Scientist: What surface of the target does this binder cover?

Colleague: The target is a bacterial acetyltransferase, and the binder, a nanobody, lies across several of its strands and the nearby helices and loops. The structures are computed, and every verdict of better or worse comes from prediction rather than from a measured affinity.

Scientist: Here is the target sequence: MGSLPGPPPAESPPLATVRGAAQAPHAPEAHAGAADVGGGCEDGRMIEFREARPADVEAMVEVQNAIHRAGLRPSPVDAALVEERYFDAEHGISCTVADRDRGVVGFQSLKRAWPGNPYGVEEGWGIIGTHIHPEVGRSGIGRSLFARSLAAAEAAGLRHIDATIGADNAPGLAYYRAMGFVPYRDGDGAIPHRFDL

And the starting nanobody: QVQLQESGGGLVQPGGSLRLSCAASGFTFSSYDMYWVRQAPEKGLEWVSTISSSRGKTYYADSVKGRFTVSRDNAKNTLYLQMNSLKPEDAAQYYCAKVIYYNDLPYIDYRGQGTQVTVSS

In silico complex, binder last:
Amino acid sequence: MGSLPGPPPAESPPLATVRGAAQAPHAPEAHAGAADVGGGCEDGRMIEFREARPADVEAMVEVQNAIHRAGLRPSPVDAALVEERYFDAEHGISCTVADRDRGVVGFQSLKRAWPGNPYGVEEGWGIIGTHIHPEVGRSGIGRSLFARSLAAAEAAGLRHIDATIGADNAPGLAYYRAMGFVPYRDGDGAIPHRFDL
Amino acid sequence: QVQLQESGGGLVQPGGSLRLSCAASGFTFSSYDMYWVRQAPEKGLEWVSTISSSRGKTYYADSVKGRFTVSRDNAKNTLYLQMNSLKPEDAAQYYCAKVIYYNDLPYIDYRGQGTQVTVSS
């Protein structure tokens, strides 16, 4: 019945294209180390890197909702979700914020993977996520966030950290590769990367 | 092998109600956050509702708050959407979706073929 040049069978529409790239900027290579001495600096304002506190919840909500408004997250978040996700005593290892002049402009979470986790990560590995406000741009914040997450991973005895990145998320792919993550499996739609400690 | 099958769509008058169901198989349903999303003609995919795997917390797009209720039955591997006070702008193909996190951000891992909701007088 169908002709040879006919269209392919109908299929489900492609998955929603909500970019997972939480604006993890490409770290500038030439001066990253020097720029991190005594904390980061942008437009003459100091950036402090520290563990997230409960008082940061509303600022963290704003970071993620700015990512949502930019079309890079499919749904907004609220304080309850941020508290559940990033102040998780059972699985959390660290959550580092980038605090610019009393405003959080980015954060990076590290968790220990558990059986059946919704990230698809092997039990016992680190699960990492990076969220940077879209208005901040390429400022070296991601490298400083990772330096602290890596220290926390070492202290927790992790042997591997997973960073699975959407295949069409060029800034995220560039960021994690610049941090030393390498692809370790083939992926359709997303590419698993790992960092070995 | 992940399968999601939506049902319960149909034609309803403005102000009417429908209850959508989504049967899930091929994964540990209770471990995943689930979405309802919809797509109207000539529009992109629109997020409608989330129900979390932990504690069953629910979230709604502003356009449906107070009218739609998402729920899940983990023993039956089934997701539901009760839609009340339906409006013409709610007409769309409705999909349930399994959520996965890449770089700690939600993505739709898989969705079904959808069920059509039509609202007309």

Numbering runs sequentially along each chain, with no antibody scheme, and the parent is the best design so far. The first trial combines I100->L and P106->A in the binder's CDR3 loop. What do those residues touch?

Colleague: I100 rests against target Y119, and P106 against target R73 and P74. The variant is predicted to bind far worse. It has no reliable modelled placement, and this trial alone cannot divide the loss between the edits.

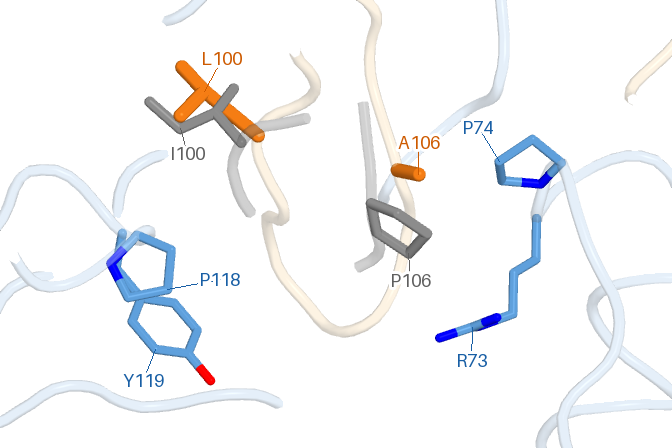
I100->L and P106->A are laid onto the parent's pose, with old side chains gray, new ones orange, and target R73, P74, P118 and Y119 blue. In every panel, a dashed line is a polar contact in that particular model; the description keeps to bonds found in a majority of the models.

Scientist: What about I100->L alone, beside target Y119?

Colleague: That is predicted to be severely damaging, again without a dependable pose. Leucine has the same atoms as isoleucine but branches farther from the backbone, so shape probably matters here beyond simple hydrophobicity.

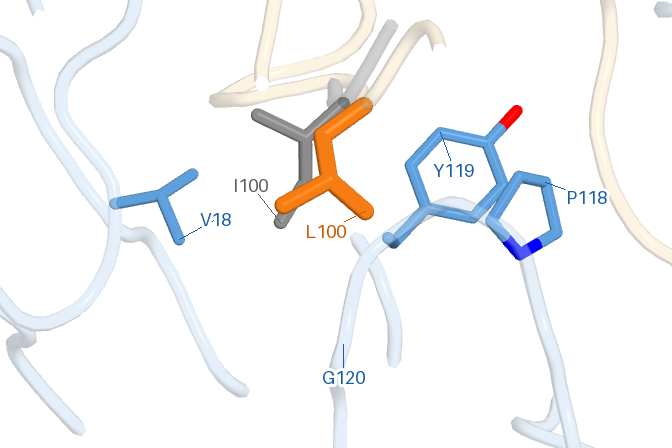
I100->L is shown with target V18, P118, Y119 and G120.

Scientist: How does K57->R, in CDR2, fare?

Colleague: The lysine only grazes target D78 and A80. With arginine the design is predicted to bind better, and it becomes the parent. R57 settles against A80, while binder Y59 gains a hydrogen bond to D78. Arginine keeps the positive charge near an acidic stretch of the target, and its broad, flat end may offer more packing surface.

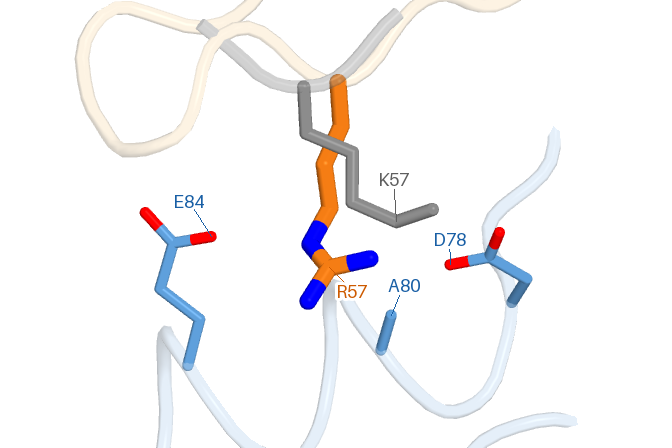
K57->R is shown with target D78, A80 and E84.

Scientist: Back in CDR3, what does P106->V do?

Colleague: It replaces the proline lying against target R73 and P74, and the result is predicted to bind much worse. No trustworthy pose emerges. Valine is similar in size but lacks the ring that restricts the backbone, so proline may be helping to hold the loop's shape.

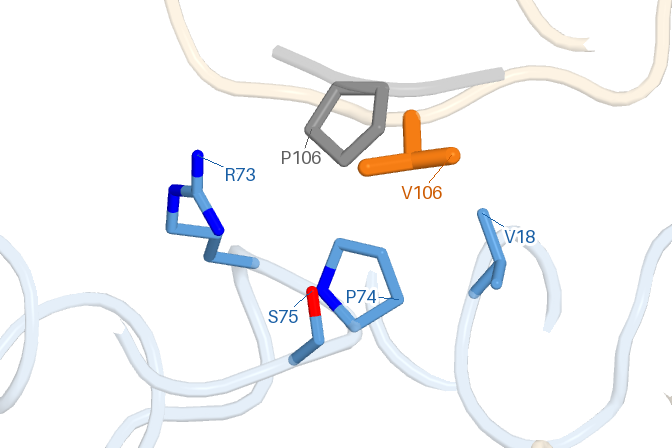
P106->V is laid onto the parent's pose beside target V18, R73, P74 and S75.

Scientist: And Y101->T, in the same loop?

Colleague: Y101 lies against target R85, P118 and Y119, and its backbone hydrogen-bonds to that of P118. Threonine is predicted to be very damaging, leaving the binder's placement uncertain. A short side chain that branches next to the backbone may cover this patch poorly or disturb the local conformation.

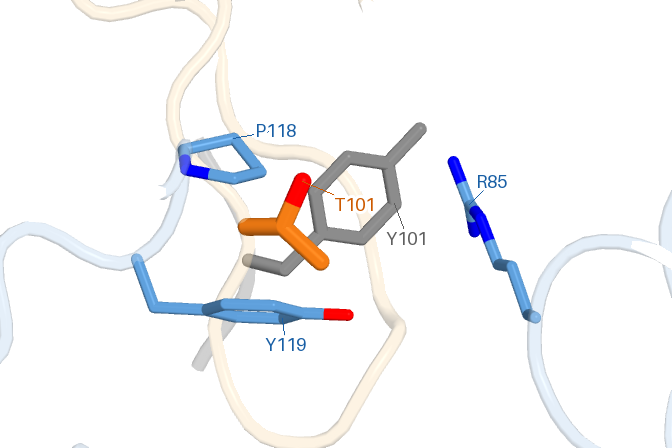
Y101->T is shown with target R85, P118 and Y119.

Scientist: What happens with Y107->I?

Colleague: This CDR3 tyrosine contacts target R19 and G166 and hydrogen-bonds to D168. The variant is predicted to bind far worse, and its contacts cannot be assigned with confidence. Isoleucine is nonpolar and branched near the backbone, and either property might be unsuitable here.

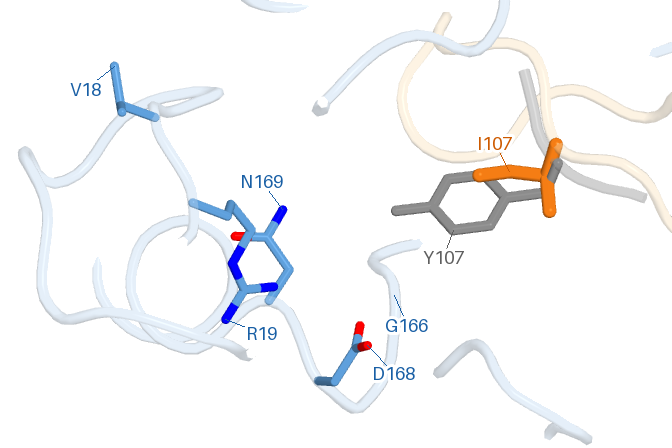
Y107->I is shown with target V18, R19, G166, D168 and N169.

Scientist: Suppose Y102->R and L105->D come together in CDR3.

Colleague: In the parent, Y102 sits against target T164, I165 and A190, while L105 just brushes target R73 and N169. Together the edits are predicted to be highly damaging, with no convincing pose. Putting charges in place of largely nonpolar side chains could be costly, but neither edit is isolated.

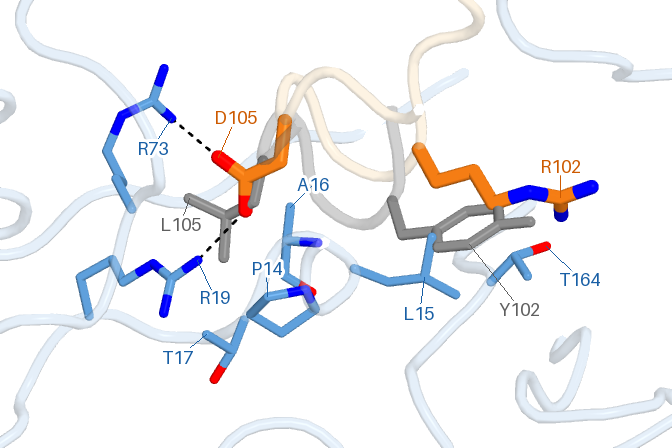
Y102->R and L105->D are shown with target residues including L15, R19, R73 and T164.

Scientist: How about Y32->L in CDR1 with S52->T in CDR2?

Colleague: Y32 touches target P118, and S52 has no lasting contact with the target. This pair is predicted to be advantageous, so both edits join R57 in the parent. L32 still meets P118, and T52 still lacks a steady partner. The pose shifts, and binder Y101 regains a hydrogen bond to target R85 that it had in the starting design. The benefit may come from that reseating, though it cannot be credited to either edit alone.

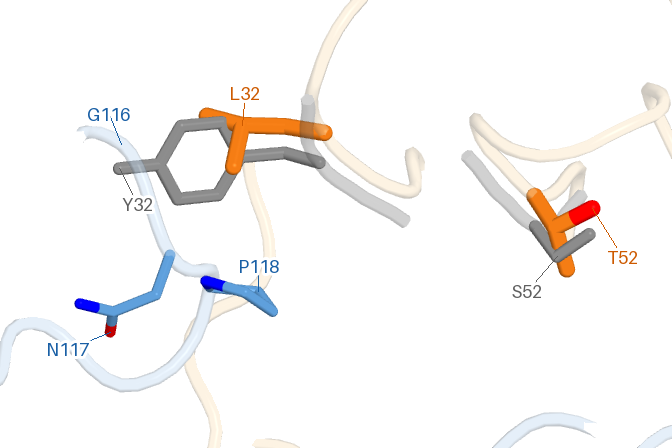
Y32->L and S52->T are shown with target G116, N117 and P118.

Scientist: What do N103->Y and L105->T change in CDR3?

Colleague: N103 hydrogen-bonds to target Y176 and the backbone of T130, pairs backbone to backbone with T164, and nestles against I165 and Y176. Binder L105 touches target V18 in this parent. The combination is predicted to bind much worse and gives no reliable pose. Tyrosine may be too large for the site where asparagine's small amide fits, although the threonine could also contribute.

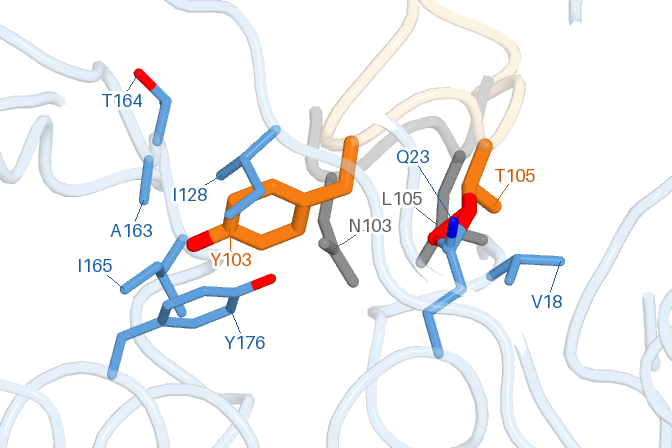
N103->Y and L105->T are shown with target V18, Q23, I128, A163, T164, I165 and Y176.

Scientist: And Y59->H with N103->M?

Colleague: Y59, in CDR2, hydrogen-bonds to target D78 and lies against D78 and L81, while N103 has the contacts just described. These edits are predicted to be severely damaging, and the placement is unresolved. Methionine cannot reproduce the amide's hydrogen bonding, and histidine has less reach than tyrosine. Either could explain the loss.

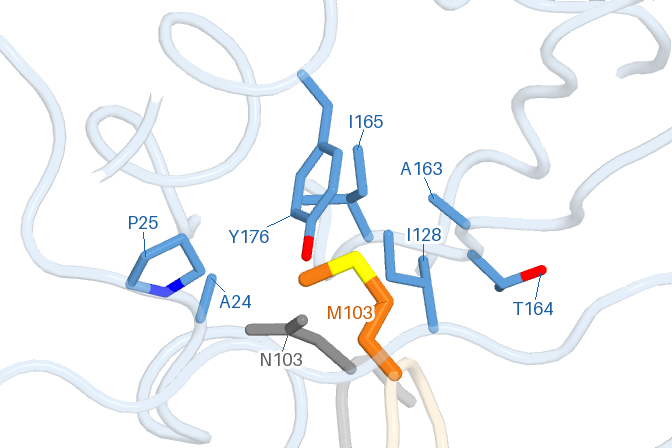
N103->M is shown with target A24, P25, I128, A163, T164, I165 and Y176.

Scientist: What does Y102->I do by itself?

Colleague: Here the tyrosine rests on target T164 and A190. With isoleucine, the design is predicted to bind far worse. I102 keeps T164 but loses A190, and the pose moves. Binder L105 picks up target P25 and H26, while binder Y107 gains P25 and loses G166. The broad ring probably spans this strand surface in a way isoleucine cannot, and the added contacts do not appear to compensate.

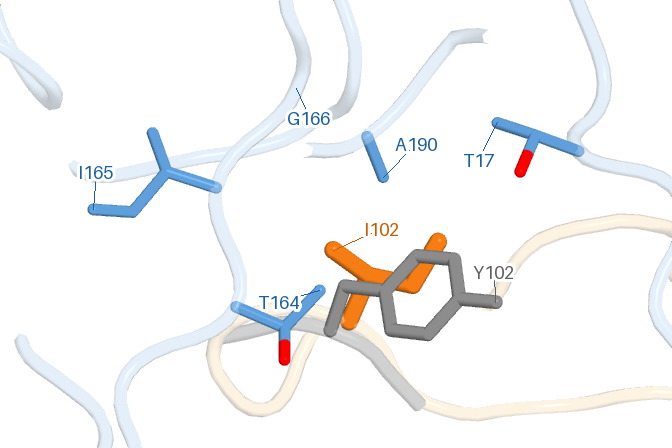
Y102->I is shown with target T17, T164, I165, G166 and A190.

Scientist: How does Y101->F compare with the parent?

Colleague: Y101 has its hydrogen bond to target R85, its backbone bond to P118, and its packing against R85, P118 and Y119. Phenylalanine is predicted to be tolerated, coming out about level, so the parent keeps tyrosine. F101 retains the P118 and Y119 interactions but leaves R85. As the pose shifts, binder L45 gains a backbone bond to target T17, and binder Y35 loses its hydrogen bond to target S75. The hydroxyl seems dispensable.

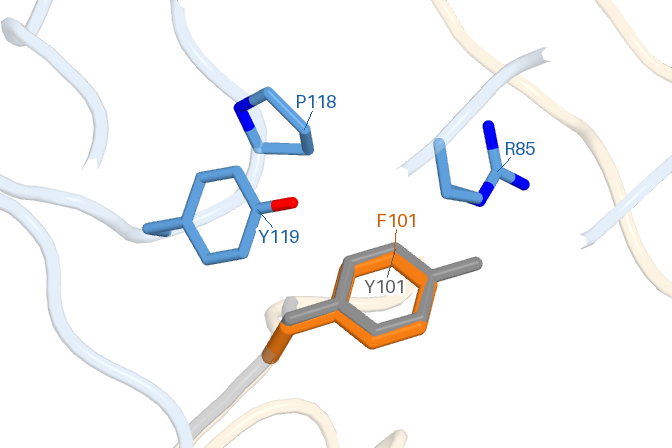
Y101->F is shown with target R85, P118 and Y119.

Scientist: What about Y107->Q?

Colleague: In the current parent, Y107 leans on target L15 and G166. The glutamine variant is predicted to bind better and is carried forward. Q107 only skims L15, while binder D104 gains packing against target Y119. Those contacts do not clearly explain the gain. Given the earlier isoleucine result, a flexible polar side chain may suit this position better than a branched hydrophobic one, though the parents differ.

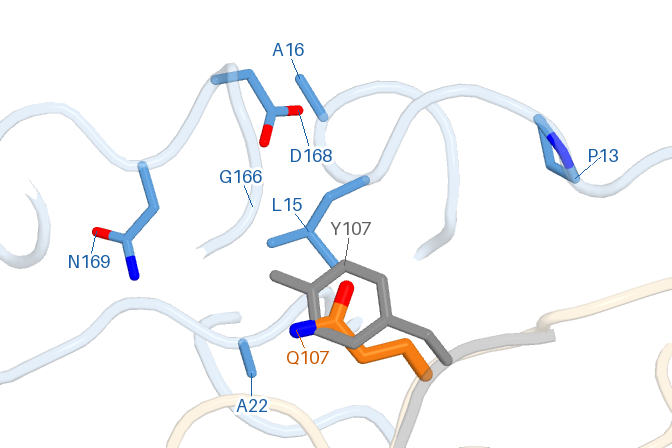
Y107->Q is shown with target P13, L15, A16, A22, G166, D168 and N169.

Scientist: What happens with D104->F, in the middle of CDR3?

Colleague: D104 hydrogen-bonds to target Y86, Y119 and H131, and fits against those residues and G129. Replacing it is predicted to be very damaging. F104 lies against target I127, I128 and G129 in a shifted pose, without those hydrogen bonds. Its binder neighbours suffer too: I100 leaves target Y119, N103 loses its bond to the T130 backbone, and L105 leaves H131. The target's hydroxyls and histidine probably favor a compact hydrogen-bond acceptor, which a phenyl ring cannot replace.

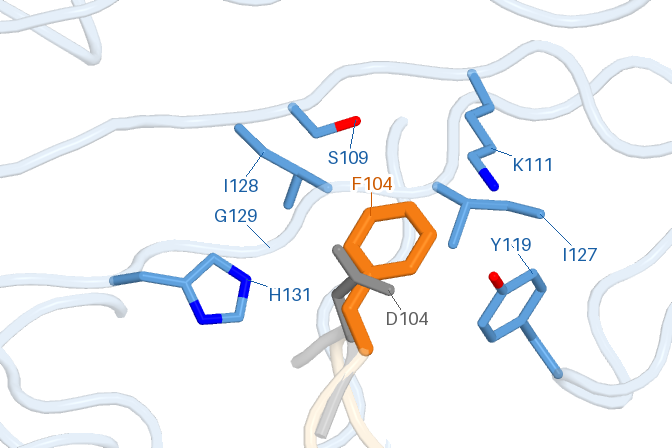
D104->F is shown with target S109, K111, Y119, I127, I128, G129 and H131.

Scientist: And Y101->Q?

Colleague: The tyrosine still engages target R85, P118 and Y119. Glutamine is predicted to bind about as well, and the parent stays unchanged. Q101 loses R85 but keeps the backbone bond to P118 and the packing against P118 and Y119. The pose shifts, with binder I100 reaching target G120 and binder N103 bonding to the backbone of target I128 in place of T130 and T164. Binder D104 loses its hydrogen bond to Y119. Since glutamine and phenylalanine both serve, threonine's problem is more likely its shortness or branching than its lack of a ring.

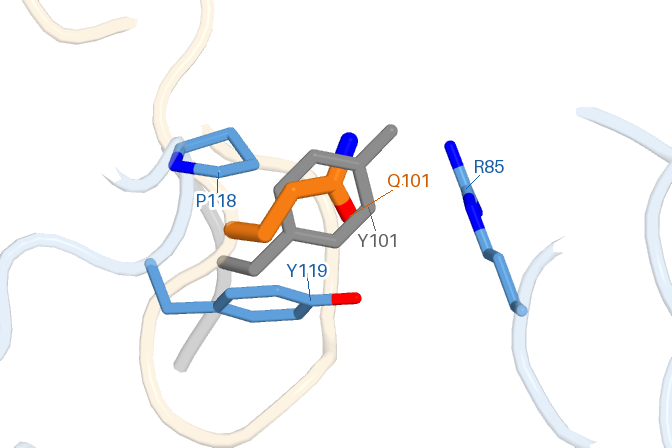
Y101->Q is shown with target R85, P118 and Y119.

Scientist: Which design ranks best overall?

Colleague: The one carrying Y32->L, S52->T, K57->R and Y107->Q. It is predicted to bind far better than the start, and its interface is modelled with confidence. Its sequence is: QVQLQESGGGLVQPGGSLRLSCAASGFTFSSLDMYWVRQAPEKGLEWVSTITSSRGRTYYADSVKGRFTVSRDNAKNTLYLQMNSLKPEDAAQYYCAKVIYYNDLPQIDYRGQGTQVTVSS

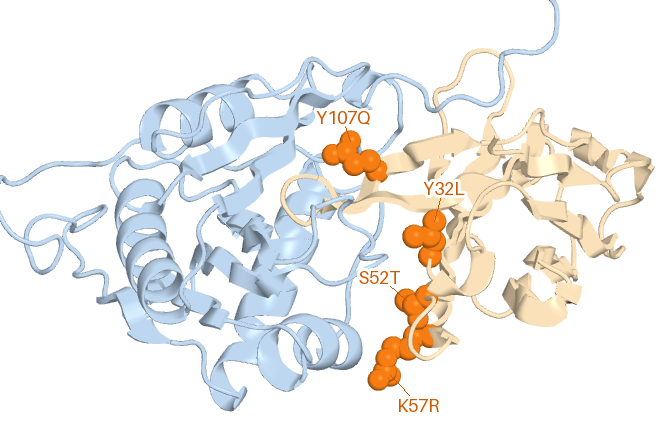
The whole final complex is shown with the target pale blue, the binder pale orange, and side chains that differ from the start as orange spheres.

Scientist: So what does this target want from a binder?

Colleague: The predictions favor a CDR3 with small polar residues at its centre: D104 facing target Y86, Y119 and H131, and N103 facing T130, T164 and Y176. The case for N103 is less direct, because it changes only alongside other edits. Around them, the favored side chains are isoleucine at 100 against target Y119, tyrosine at 102 across T164 and A190, and proline at 106 against R73 and P74. Binder position 101 accepts tyrosine, phenylalanine or glutamine, all of which keep the backbone bond to target P118, and glutamine is preferred at 107.

Outside CDR3, the best model pairs opposite charges, binder D33 with target R85 and binder R57 with target E84. Binder Y35, S54 and Y59 hydrogen-bond to target S75, E84 and D78 respectively, and framework W47 covers target P74 through P76. Of these binder positions, only 57 is varied alone. L32 and T52 are favored as a pair.

The predictions argue against leucine at 100, threonine at 101, isoleucine at 102 or 107, phenylalanine at 104 and valine at 106. They also disfavor the paired charges at 102 and 105, and both combinations that replace N103. In this loop, they favor matching shape and hydrogen bonding over simply adding hydrophobic bulk.